# Reshaping an antibody interface against a DUF1653 protein

A phenylalanine on a strand near the target's C-terminus was the landmark of this site, with several antibody side chains gathered around it. The target was a DUF1653 domain-containing protein from Bacillaceae, and the binder was an antibody Fv.

Target sequence: MDNKKVKIYRYYKGGIYLVTGKGKQTGTNEEMVIYEDAKGNTWIEPQSTFMADIEVCGVKVPRFEHLGNFYKSN

Starting Fv: VH: EVQLVQSGAEVKKPGSSVKVSCKASGYTFNDDLIHWVRQAPGQGLEWIGEILTYYELAKYNQKFKDRATLTVDKSTSTAYMELSSLRSEDTAVYYCARSEDGSFKDQLSVWGQGTLVTVSS VL: DIQMTQSPSSVSASVGDRVTITCKASQSVRNHLAWYQQKPGKSPKLLIYKVGNLQSGVPSRFSDSGSGTDFTLTISSLQPEDFATYFCQQIRHSPKTFGGGTKVEIK

Structure prediction before any mutation:
């Protein structure tokens, strides 16, 4: 049945992050991504920055690489 | 030294389940990606799935999705693979494996010793 | 799913020979490929990952090349310890599928 799909990203400097939600910033109406790290902290940043590419040693890589959809293990 | 040590060989009847353990040592288990791979006698390698140990989230090869369950016990630094509704075709050596760099890389540089699961009447 | 077609399935070779093994992916995996060596009764051993990155402790006679869909592993001068089965694996998308293997035998 419906196992909740969970979006997992790898940060270019290392670490795995779990996207928990999206929202709009009041006032600016900017799209924001809400995510957690493996220490239990919650982070919020603009979607444009989260989804951006960056250059590492002359190679263009995503700042947060989408690792596909994972499922909760029962 | 990073190591993965698996549980011993098992003999199972068709229709039953098996749960293979994979104990990790020599590193911090809490931010890791453990893969499970099997190899039938005389055959190639088949990827079963992977589990993120901190988040306890798994991704499965579609072939196994309805029968395989990947779990972890963080308190013992142990990953588990359970395969249900066993058939003779499931006779294989089952491996756990990871990258030396944990969840940062996908190449499998550290392998468990393998667990032979034999399914026979 | 990305299928990995590995060839040849076996090769008979002598010590000192140059051995070439190919892998073809059913769709692009960019450079996200790994090569493994497996001896009978042993776990696979990582040789090379992400094209050109030799795993620590692996002799320099092992090299690889390729990008996208077509990849090659080369053993420049085969040694007695190199008689084994070799597998490629694409590591870009789950399921992270393996090639069917290539057995390198003495003959």
């Amino acid at each position: 049945m419906d196992n909740k799909k969970v979006k997992i990203y790898r940060y270019y400097k290392g670490g795995i992050y779990l996207v928990t939600g999206k929202g709009k910033q009041t006032g600016t109406n900017e799209e924001m991504v809400i995510y957690e790290d493996a220490k239990g902290n919650t982070w919020i940043e603009p979607q444009s920055t989260f989804m951006a590419d960056i250059e590492v040693c002359g190679v263009k890589v995503p700042r947060f690489e989408h690792l596909g959809n994972f499922y909760k293990s029962n | 030294e990073v190591q993965l040590v698996q549980s011993g060989a098992e003999v199972k009847k068709p229709g039953s389940s098996v749960k293979v353990s994979c104990k990790a040592s020599g590193y911090t288990f809490n931010d890791d990606l453990i893969h499970w791979v099997r190899q039938a006698p005389g055959q190639g390698l088949e990827w079963i799935g992977e589990i993120l140990t901190y988040y306890e989230l798994a991704k499965y090869n579609q072939k196994f999705k309805d029968r395989a369950t990947l779990t972890v016990d963080k308190s013992t630094s142990t990953a588990y693979m359970e395969l249900s509704s066993l058939r003779s075709e499931d006779t294989a050596v089952y491996y756990c494996a990871r990258s030396e760099d944990g969840s940062f890389k996908d190449q499998l540089s550290v392998w468990g010793q393998g667990t032979l699961v034999t399914v026979s009447s | 799913d990305i299928q990995m077609t590995q060839s040849p399935s076996s090769v008979s070779a002598s010590v000192g020979d140059r051995v070439t093994i190919t892998c073809k992916a059913s769709q692009s995996v960019r450079n996200h490929l790994a090569w493994y060596q497996q001896k009978p009764g042993k776990s696979p051993k990582l040789l090379i990952y992400k094209v050109g990155n030799l795993q620590s402790g692996v002799p320099s006679r092992f090299s690889d090349s390729g990008s996208g869909t077509d990849f090659t592993l080369t053993i420049s001068s085969l040694q007695p310890e190199d008689f084994a089965t070799y597998f490629c694996q694409q590591i870009r998308h789950s399921p992270k599928t393996f090639g069917g293997g290539t057995k390198v035998e003495i003959k």

Every structure here was predicted, and every verdict on binding was computed from those models, not measured. Binder residues are marked VH or VL and numbered sequentially along each chain; unmarked residues belong to the target. Each candidate was built from, and compared with, the best design so far: the incumbent.

## 1. VH Ala58Asp

VH Ala58, in CDR-H2, formed a backbone-to-backbone hydrogen bond with target Tyr71. With aspartate there, predicted affinity was lower, and the starting design stayed.

No reliable pose emerged. A charged side chain may have been costly to bury beside this backbone pairing.

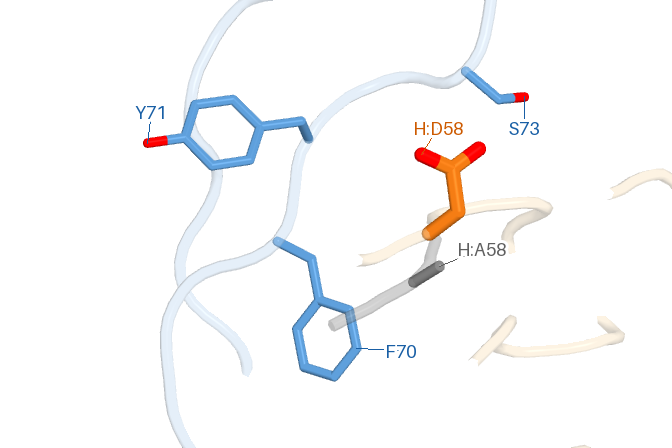
VH Ala58Asp, with the old side chain in gray, the new one in orange, and target Phe70, Tyr71 and Ser73 in blue. The close-ups each come from a single predicted structure, whose polar contacts are dashed; some don't hold up in repeat predictions, and the text doesn't count them.

## 2. VH Asp31Phe/Glu50Trp/Tyr54Ile

VH Asp31 in CDR-H1 grazed Gly15 and Ile16. In CDR-H2, VH Glu50 rested against Phe70, while VH Tyr54 lay on Ala38 and hydrogen-bonded to its backbone. The candidate ranked worse and was dropped.

The complex could not be modelled with confidence. Added bulk or the missing tyrosine hydroxyl could have been responsible.

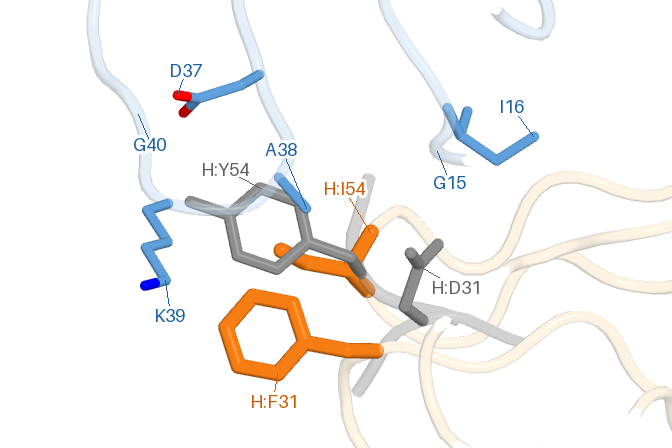
VH Tyr54Ile and Asp31Phe near target Gly15, Ile16 and Ala38.

## 3. VH Tyr54Val/Ala58Ile/Lys59Phe/Ser103Trp

VH Tyr54 and VH Ala58 bonded to the backbones of Ala38 and Tyr71, respectively. VH Lys59 bonded to the Leu67 backbone and lay along Gly68 and Phe70. In CDR-H3, VH Ser103 touched Ile16 and offered its backbone to Arg10. The modelled interface deteriorated, leaving the incumbent in place.

Without a dependable pose, no single swap could be blamed, although valine and phenylalanine cannot make the side-chain hydrogen bonds of the residues they replaced.

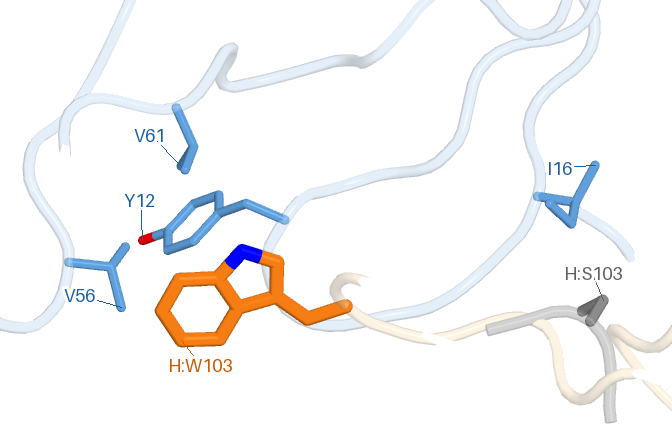
VH Ser103Trp laid onto the earlier design's pose, with target Tyr12, Ile16, Val56 and Val61.

## 4. VH Glu50Arg/Tyr55His/Ser103Asp

VH Tyr55 in CDR-H2 leaned on Ile16 and Leu18 and hydrogen-bonded to the backbones of Ile16, Glu36 and Ala38. VH Glu50 met Phe70, and VH Ser103 met Arg10 and Ile16. Predicted affinity decreased sharply, and the swaps were discarded.

The binder's placement was uncertain. Histidine may have been too short to reproduce tyrosine's bonds, and the charge reversal at VH position 50 may also have mattered.

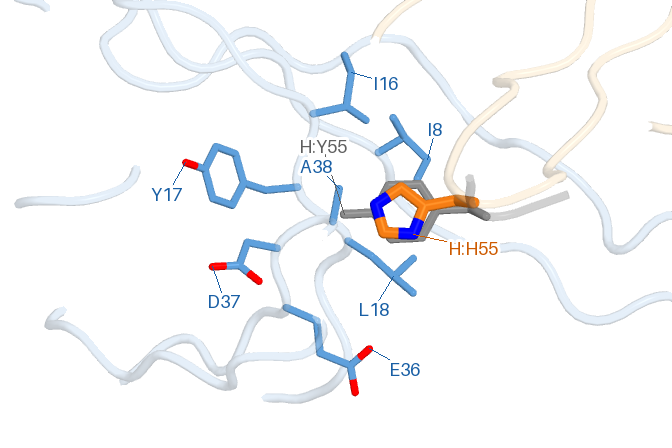
VH Tyr55His superimposed on the earlier design's pose, among target Ile16, Leu18, Glu36 and Ala38.

## 5. VH Tyr54Leu/Glu56Arg/Leu57Phe

Within CDR-H2, VH Tyr54 engaged Ala38, VH Glu56 paired backbones with Ser73, and VH Leu57 nestled among Val6, Ile8, Phe70, Tyr71 and Lys72. This combination ranked worse and was not kept.

It yielded no trustworthy contacts. Phenylalanine possibly fitted leucine's niche poorly, but that swap was not tested alone.

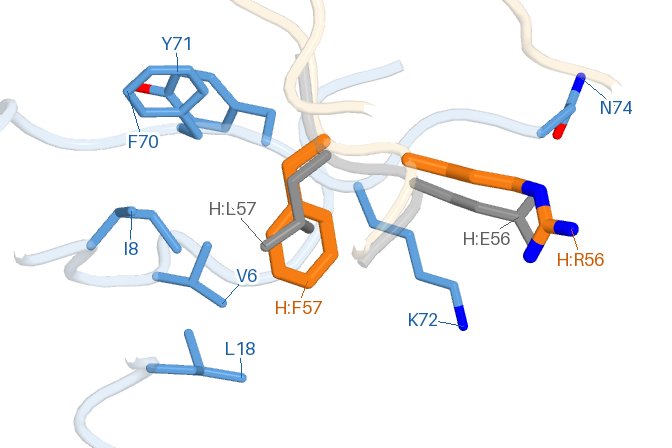
VH Leu57Phe and Glu56Arg beside target Val6, Ile8, Phe70 and Lys72.

## 6. VH Leu33Phe

VH Leu33 in CDR-H1 only brushed Arg10. With phenylalanine, the modelled interface improved greatly, and this candidate became the incumbent.

The ring reached Phe70, plausibly filling space that leucine had left open. Elsewhere, VH Tyr55 gained contact with Asp37, the VH Asp101 backbone bonded to Arg10, and VH Gly102 paired backbones with Gly15. In exchange, VH Leu52 left Phe70, and the bonds from VH Lys59 to Leu67 and from VH Phe104 to Arg10 disappeared. The benefit may therefore have combined aromatic packing with a wider resettling of the loops.

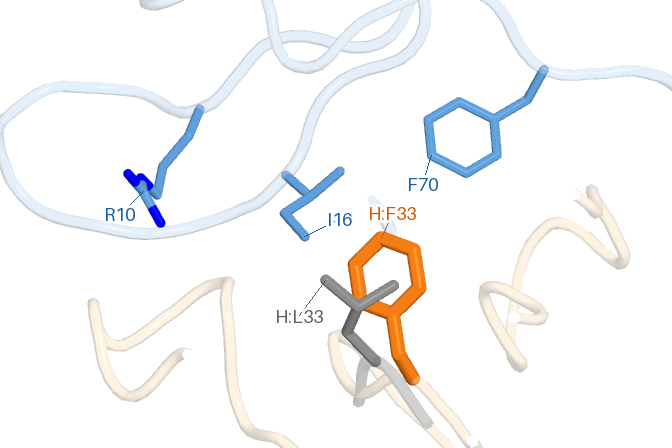
VH Leu33Phe with target Arg10, Ile16 and Phe70.

## 7. VH Glu56Asp

In the new incumbent, VH Glu56 made only glancing contact with Tyr71, Lys72 and Ser73. Shortening it left predicted affinity essentially unchanged, so glutamate stayed.

The aspartate hydrogen-bonded to Ser73, and VH Lys59 regained its bond to Leu67. Such bonds can add little when they merely replace bonds to water.

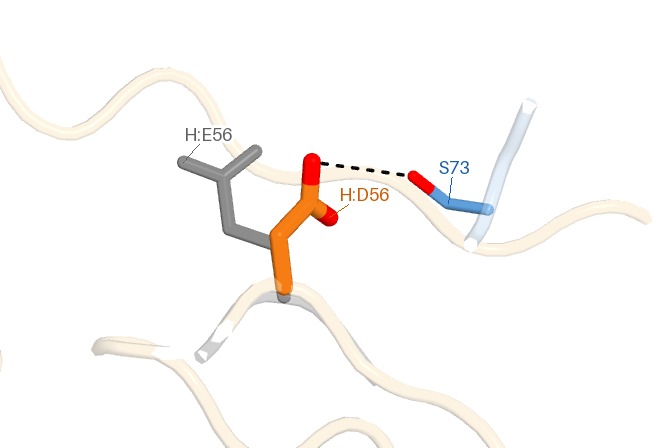
VH Glu56Asp next to target Ser73.

## 8. VH Gly102Phe

VH Gly102 in CDR-H3 shared a backbone hydrogen bond with Gly15. The phenylalanine candidate ranked far worse and was set aside.

That bond vanished, and the new residue merely skimmed Gly14 and Gly15. Framework residue VH Leu70 also lost its backbone bond to Ser73, although VH Leu52 returned to Phe70 and VH Lys59 to Leu67. Glycine's small size or flexibility probably let the loop approach the target strand closely.

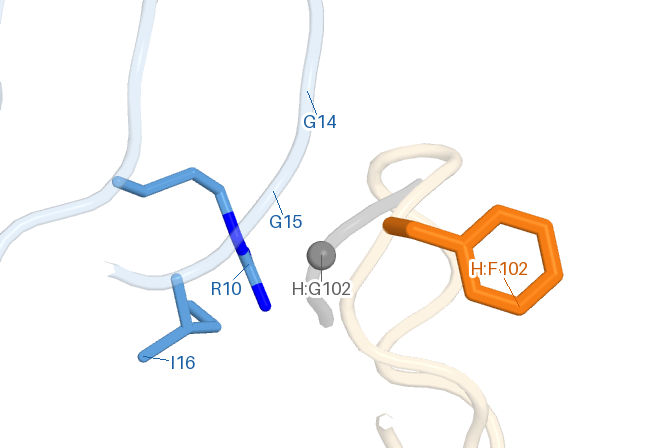
VH Gly102Phe alongside target Arg10, Gly14, Gly15 and Ile16.

## 9. VH Tyr55Trp/Ala58Val/Asp101Phe

VH Tyr55 touched Ile16, Leu18, Asp37 and Ala38, bonding to the backbone at Ile16 and from Glu36 to Ala38. VH Ala58 and VH Asp101 used their own backbones to hold Tyr71 and Arg10, respectively. Predicted affinity increased, and all three swaps were carried forward.

VH Trp55 spread across Ile16 to Leu18 and Glu36 to Ala38, with a hydrogen bond to Glu36. The other positions kept their backbone bonds while adding packing: VH Val58 against Tyr71 and Ser73, and VH Phe101 against Arg10, Ile16 and Leu67. VH Lys59 recovered its Leu67 bond, while VH Leu57 lost Ile8. Broader nonpolar coverage was the likely benefit, though no swap could be credited individually.

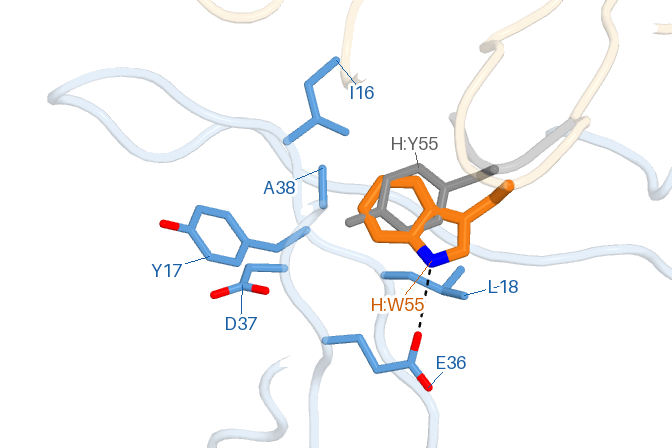
VH Tyr55Trp amid target Ile16 to Leu18 and Glu36 to Ala38.

## 10. VH Leu52Ile/Glu100Asp/Ser103Pro/Lys105Gly

VH Leu52 in CDR-H2 sat against Ile8 and Ile16, whereas the three CDR-H3 residues had no persistent target contact. The modelled interface improved, making this the incumbent.

VH Ile52 bridged Ile8 and Phe70, and VH Pro103 settled against Lys13 and Gly14. The VH Asp100 backbone bonded to Arg10, which VH Gly105 just grazed. VH Phe33 picked up Ile16, and both VH Trp55 and VH Leu57 reached Ile8. Meanwhile, VH Asp31 released Ile16, and VH Phe101 stopped packing against Arg10. Proline and glycine may have favored a better-fitting loop shape, but their effect could not be separated from that of the other swaps.

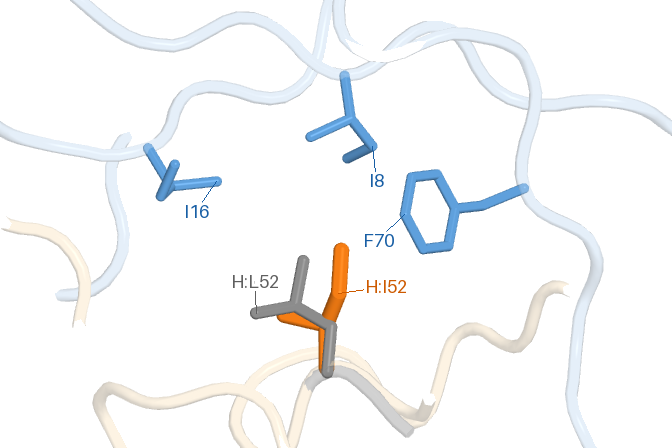
VH Leu52Ile with target Ile8, Ile16 and Phe70.

## 11. VH Phe33His/Glu50Thr/Trp55Gly

VH Phe33 contacted Ile16 and Phe70, and VH Glu50 also met Phe70. VH Trp55 covered Ile8, Ile16 to Leu18, Asp37 and Ala38 while bonding to Glu36. Predicted affinity was much lower, and the incumbent held.

No convincing pose was found. Removing the tryptophan side chain presumably left a large gap, perhaps compounded by a more polar ring at VH position 33.

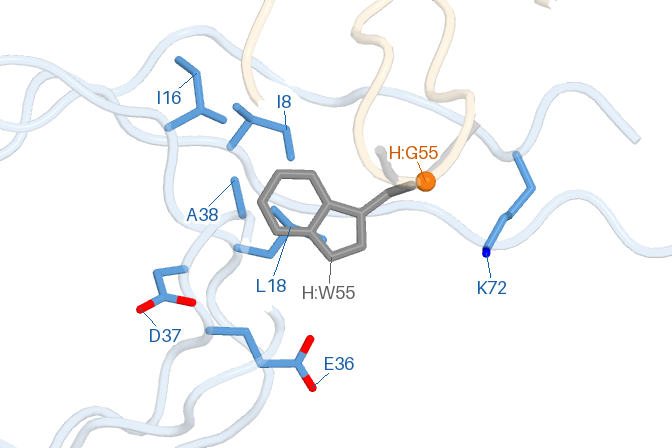
VH Trp55Gly near target Ile8, Ile16, Leu18 and Glu36 to Ala38.

## 12. VH Ile52Leu/Val58Tyr/Phe101His/Gly105Phe

VH Ile52 touched Ile8 and Phe70, and VH Val58 lay against Tyr71 and Ser73. VH Phe101 now rested on Ile16 and Ala38, with backbone bonds to Arg10 and Gly15, while VH Gly105 scarcely reached Arg10. The candidate ranked worse and went no further.

VH Leu52 traded Phe70 for Ile16. VH Tyr58 kept its Tyr71 pairing and added bonds to Asn3 and Ser73, but VH Glu56 and VH Leu70 lost theirs to Ser73. VH His101 gave up Ala38 and Arg10, VH Asp100 also released Arg10, and VH Phe105 gained nothing. The new bonds apparently did not repay these losses.

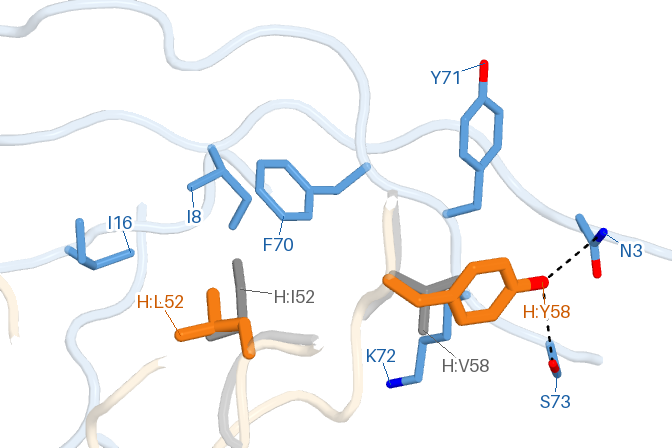
VH Val58Tyr and Ile52Leu with target Asn3, Ile8, Ile16 and Phe70 to Ser73.

## 13. VH Asp31Ser

By this point, VH Asp31 had no lasting contact with the target. The serine candidate ranked about the same, so aspartate was retained.

Serine only brushed Ala38, suggesting that this position had become peripheral.

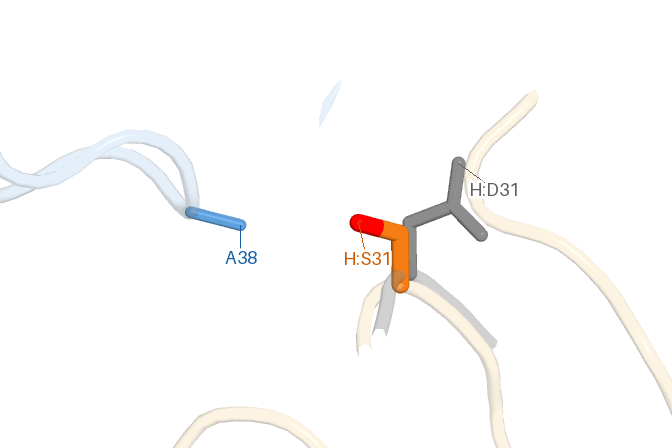
VH Asp31Ser beside target Ala38.

## 14. VH Phe33Val/Tyr54Glu/Trp55Phe/Val58Phe

VH Phe33 spanned Ile16 and Phe70, and VH Tyr54 touched Ala38 and bonded to the Gly40 backbone. VH Trp55 covered its broad patch around Ile16, while VH Val58 adjoined Tyr71 and Ser73. The modelled interface deteriorated severely, and nothing was kept.

VH Val33 lost steady contact, VH Glu54 hardly met Ala38, and VH Phe55 lacked Ile8, Tyr17 and the Glu36 bond. VH Phe58 packed more widely, yet neighboring backbone bonds to Ser73 disappeared, as they had in the candidate with tyrosine there. Arg10 lost its bond to VH Asp100 and had the similarly charged VL Lys50 nearby. Lost aromatic packing was one plausible cause among several.

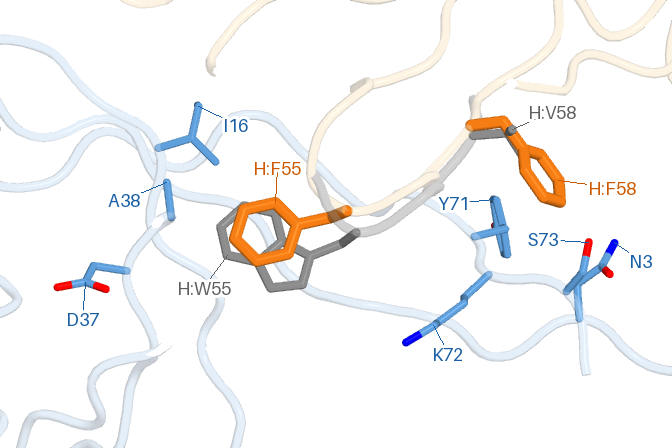
VH Trp55Phe and Val58Phe with target Ile16, Asp37, Ala38 and Tyr71 to Ser73.

## 15. VH Ile52Glu/Phe101Tyr and VL Arg30Glu

VH Ile52 sat against Ile8 and Phe70, and VH Phe101 engaged Arg10, Gly15, Ile16 and Ala38. VL Arg30 in CDR-L1 had no stable target partner. Predicted affinity decreased steeply, and the incumbent remained.

VH Glu52 kept only a faint touch on Ile8. VH Tyr101 held Gly15 and Ile16 but lost Ala38 and, like VH Asp100, its Arg10 bond. VL Glu30 still made no steady contact. A carboxylate facing a hydrophobic patch was a likely liability, though its effect was not isolated.

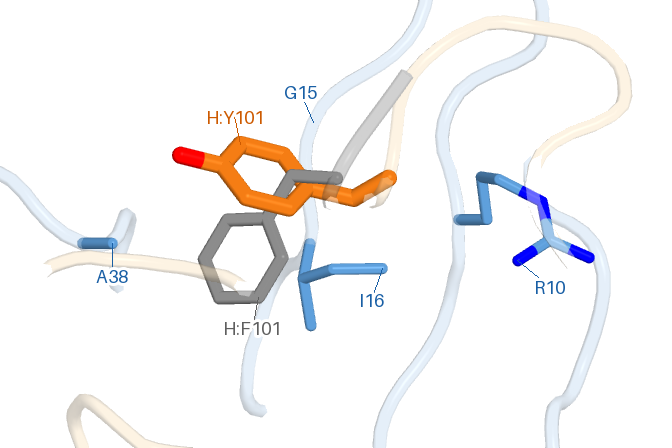
VH Phe101Tyr among target Arg10, Gly15, Ile16 and Ala38.

## The resulting design

Candidate 10 was the best overall, with predicted affinity far higher than at the start and a confidently modelled interface. It carried VH Leu33Phe/Leu52Ile/Tyr55Trp/Ala58Val/Glu100Asp/Asp101Phe/Ser103Pro/Lys105Gly, with VL unchanged.

Final Fv: VH: EVQLVQSGAEVKKPGSSVKVSCKASGYTFNDDFIHWVRQAPGQGLEWIGEIITYWELVKYNQKFKDRATLTVDKSTSTAYMELSSLRSEDTAVYYCARSDFGPFGDQLSVWGQGTLVTVSS VL: DIQMTQSPSSVSASVGDRVTITCKASQSVRNHLAWYQQKPGKSPKLLIYKVGNLQSGVPSRFSDSGSGTDFTLTISSLQPEDFATYFCQQIRHSPKTFGGGTKVEIK

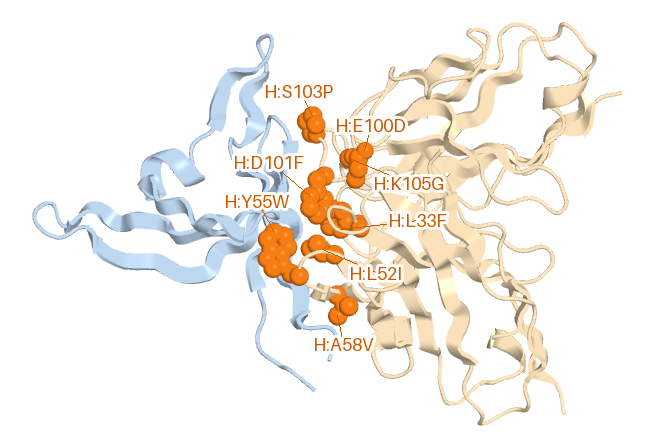
The whole final complex, with the target in pale blue, the binder in pale orange, and side chains that differ from the start as orange spheres.

## What the predictions favored

The predictions favored hydrophobic coverage of target Ile8, Ile16 and Phe70. Phenylalanine at VH 33 had the clearest support, because it was tested alone. Isoleucine at VH 52, tryptophan at VH 55 and phenylalanine at VH 101 were favored as parts of combinations, alongside the retained VH Leu57. VH Glu50 and VH Lys59 flanked Phe70, and VH Tyr54 covered Ala38.

Around this core, the preferred models relied heavily on backbone hydrogen bonds. VH Glu56, VH Leu70 and a compact VH Val58 held Tyr71 and Ser73. VH positions 100 to 102 held Arg10 and Gly15, with glycine preferred at VH 102, VH Pro103 packed alongside, and VH Asp106 forming a salt bridge to Arg10.

Single swaps argued against aspartate at VH 58 and a bulky ring at VH 102. Combined swaps argued, less certainly, against charge at VH 52, smaller residues at VH 33 and VH 55, aromatics at VH 58, and polar rings at VH 101. Added packing generally fared best when the backbone bonds around it survived.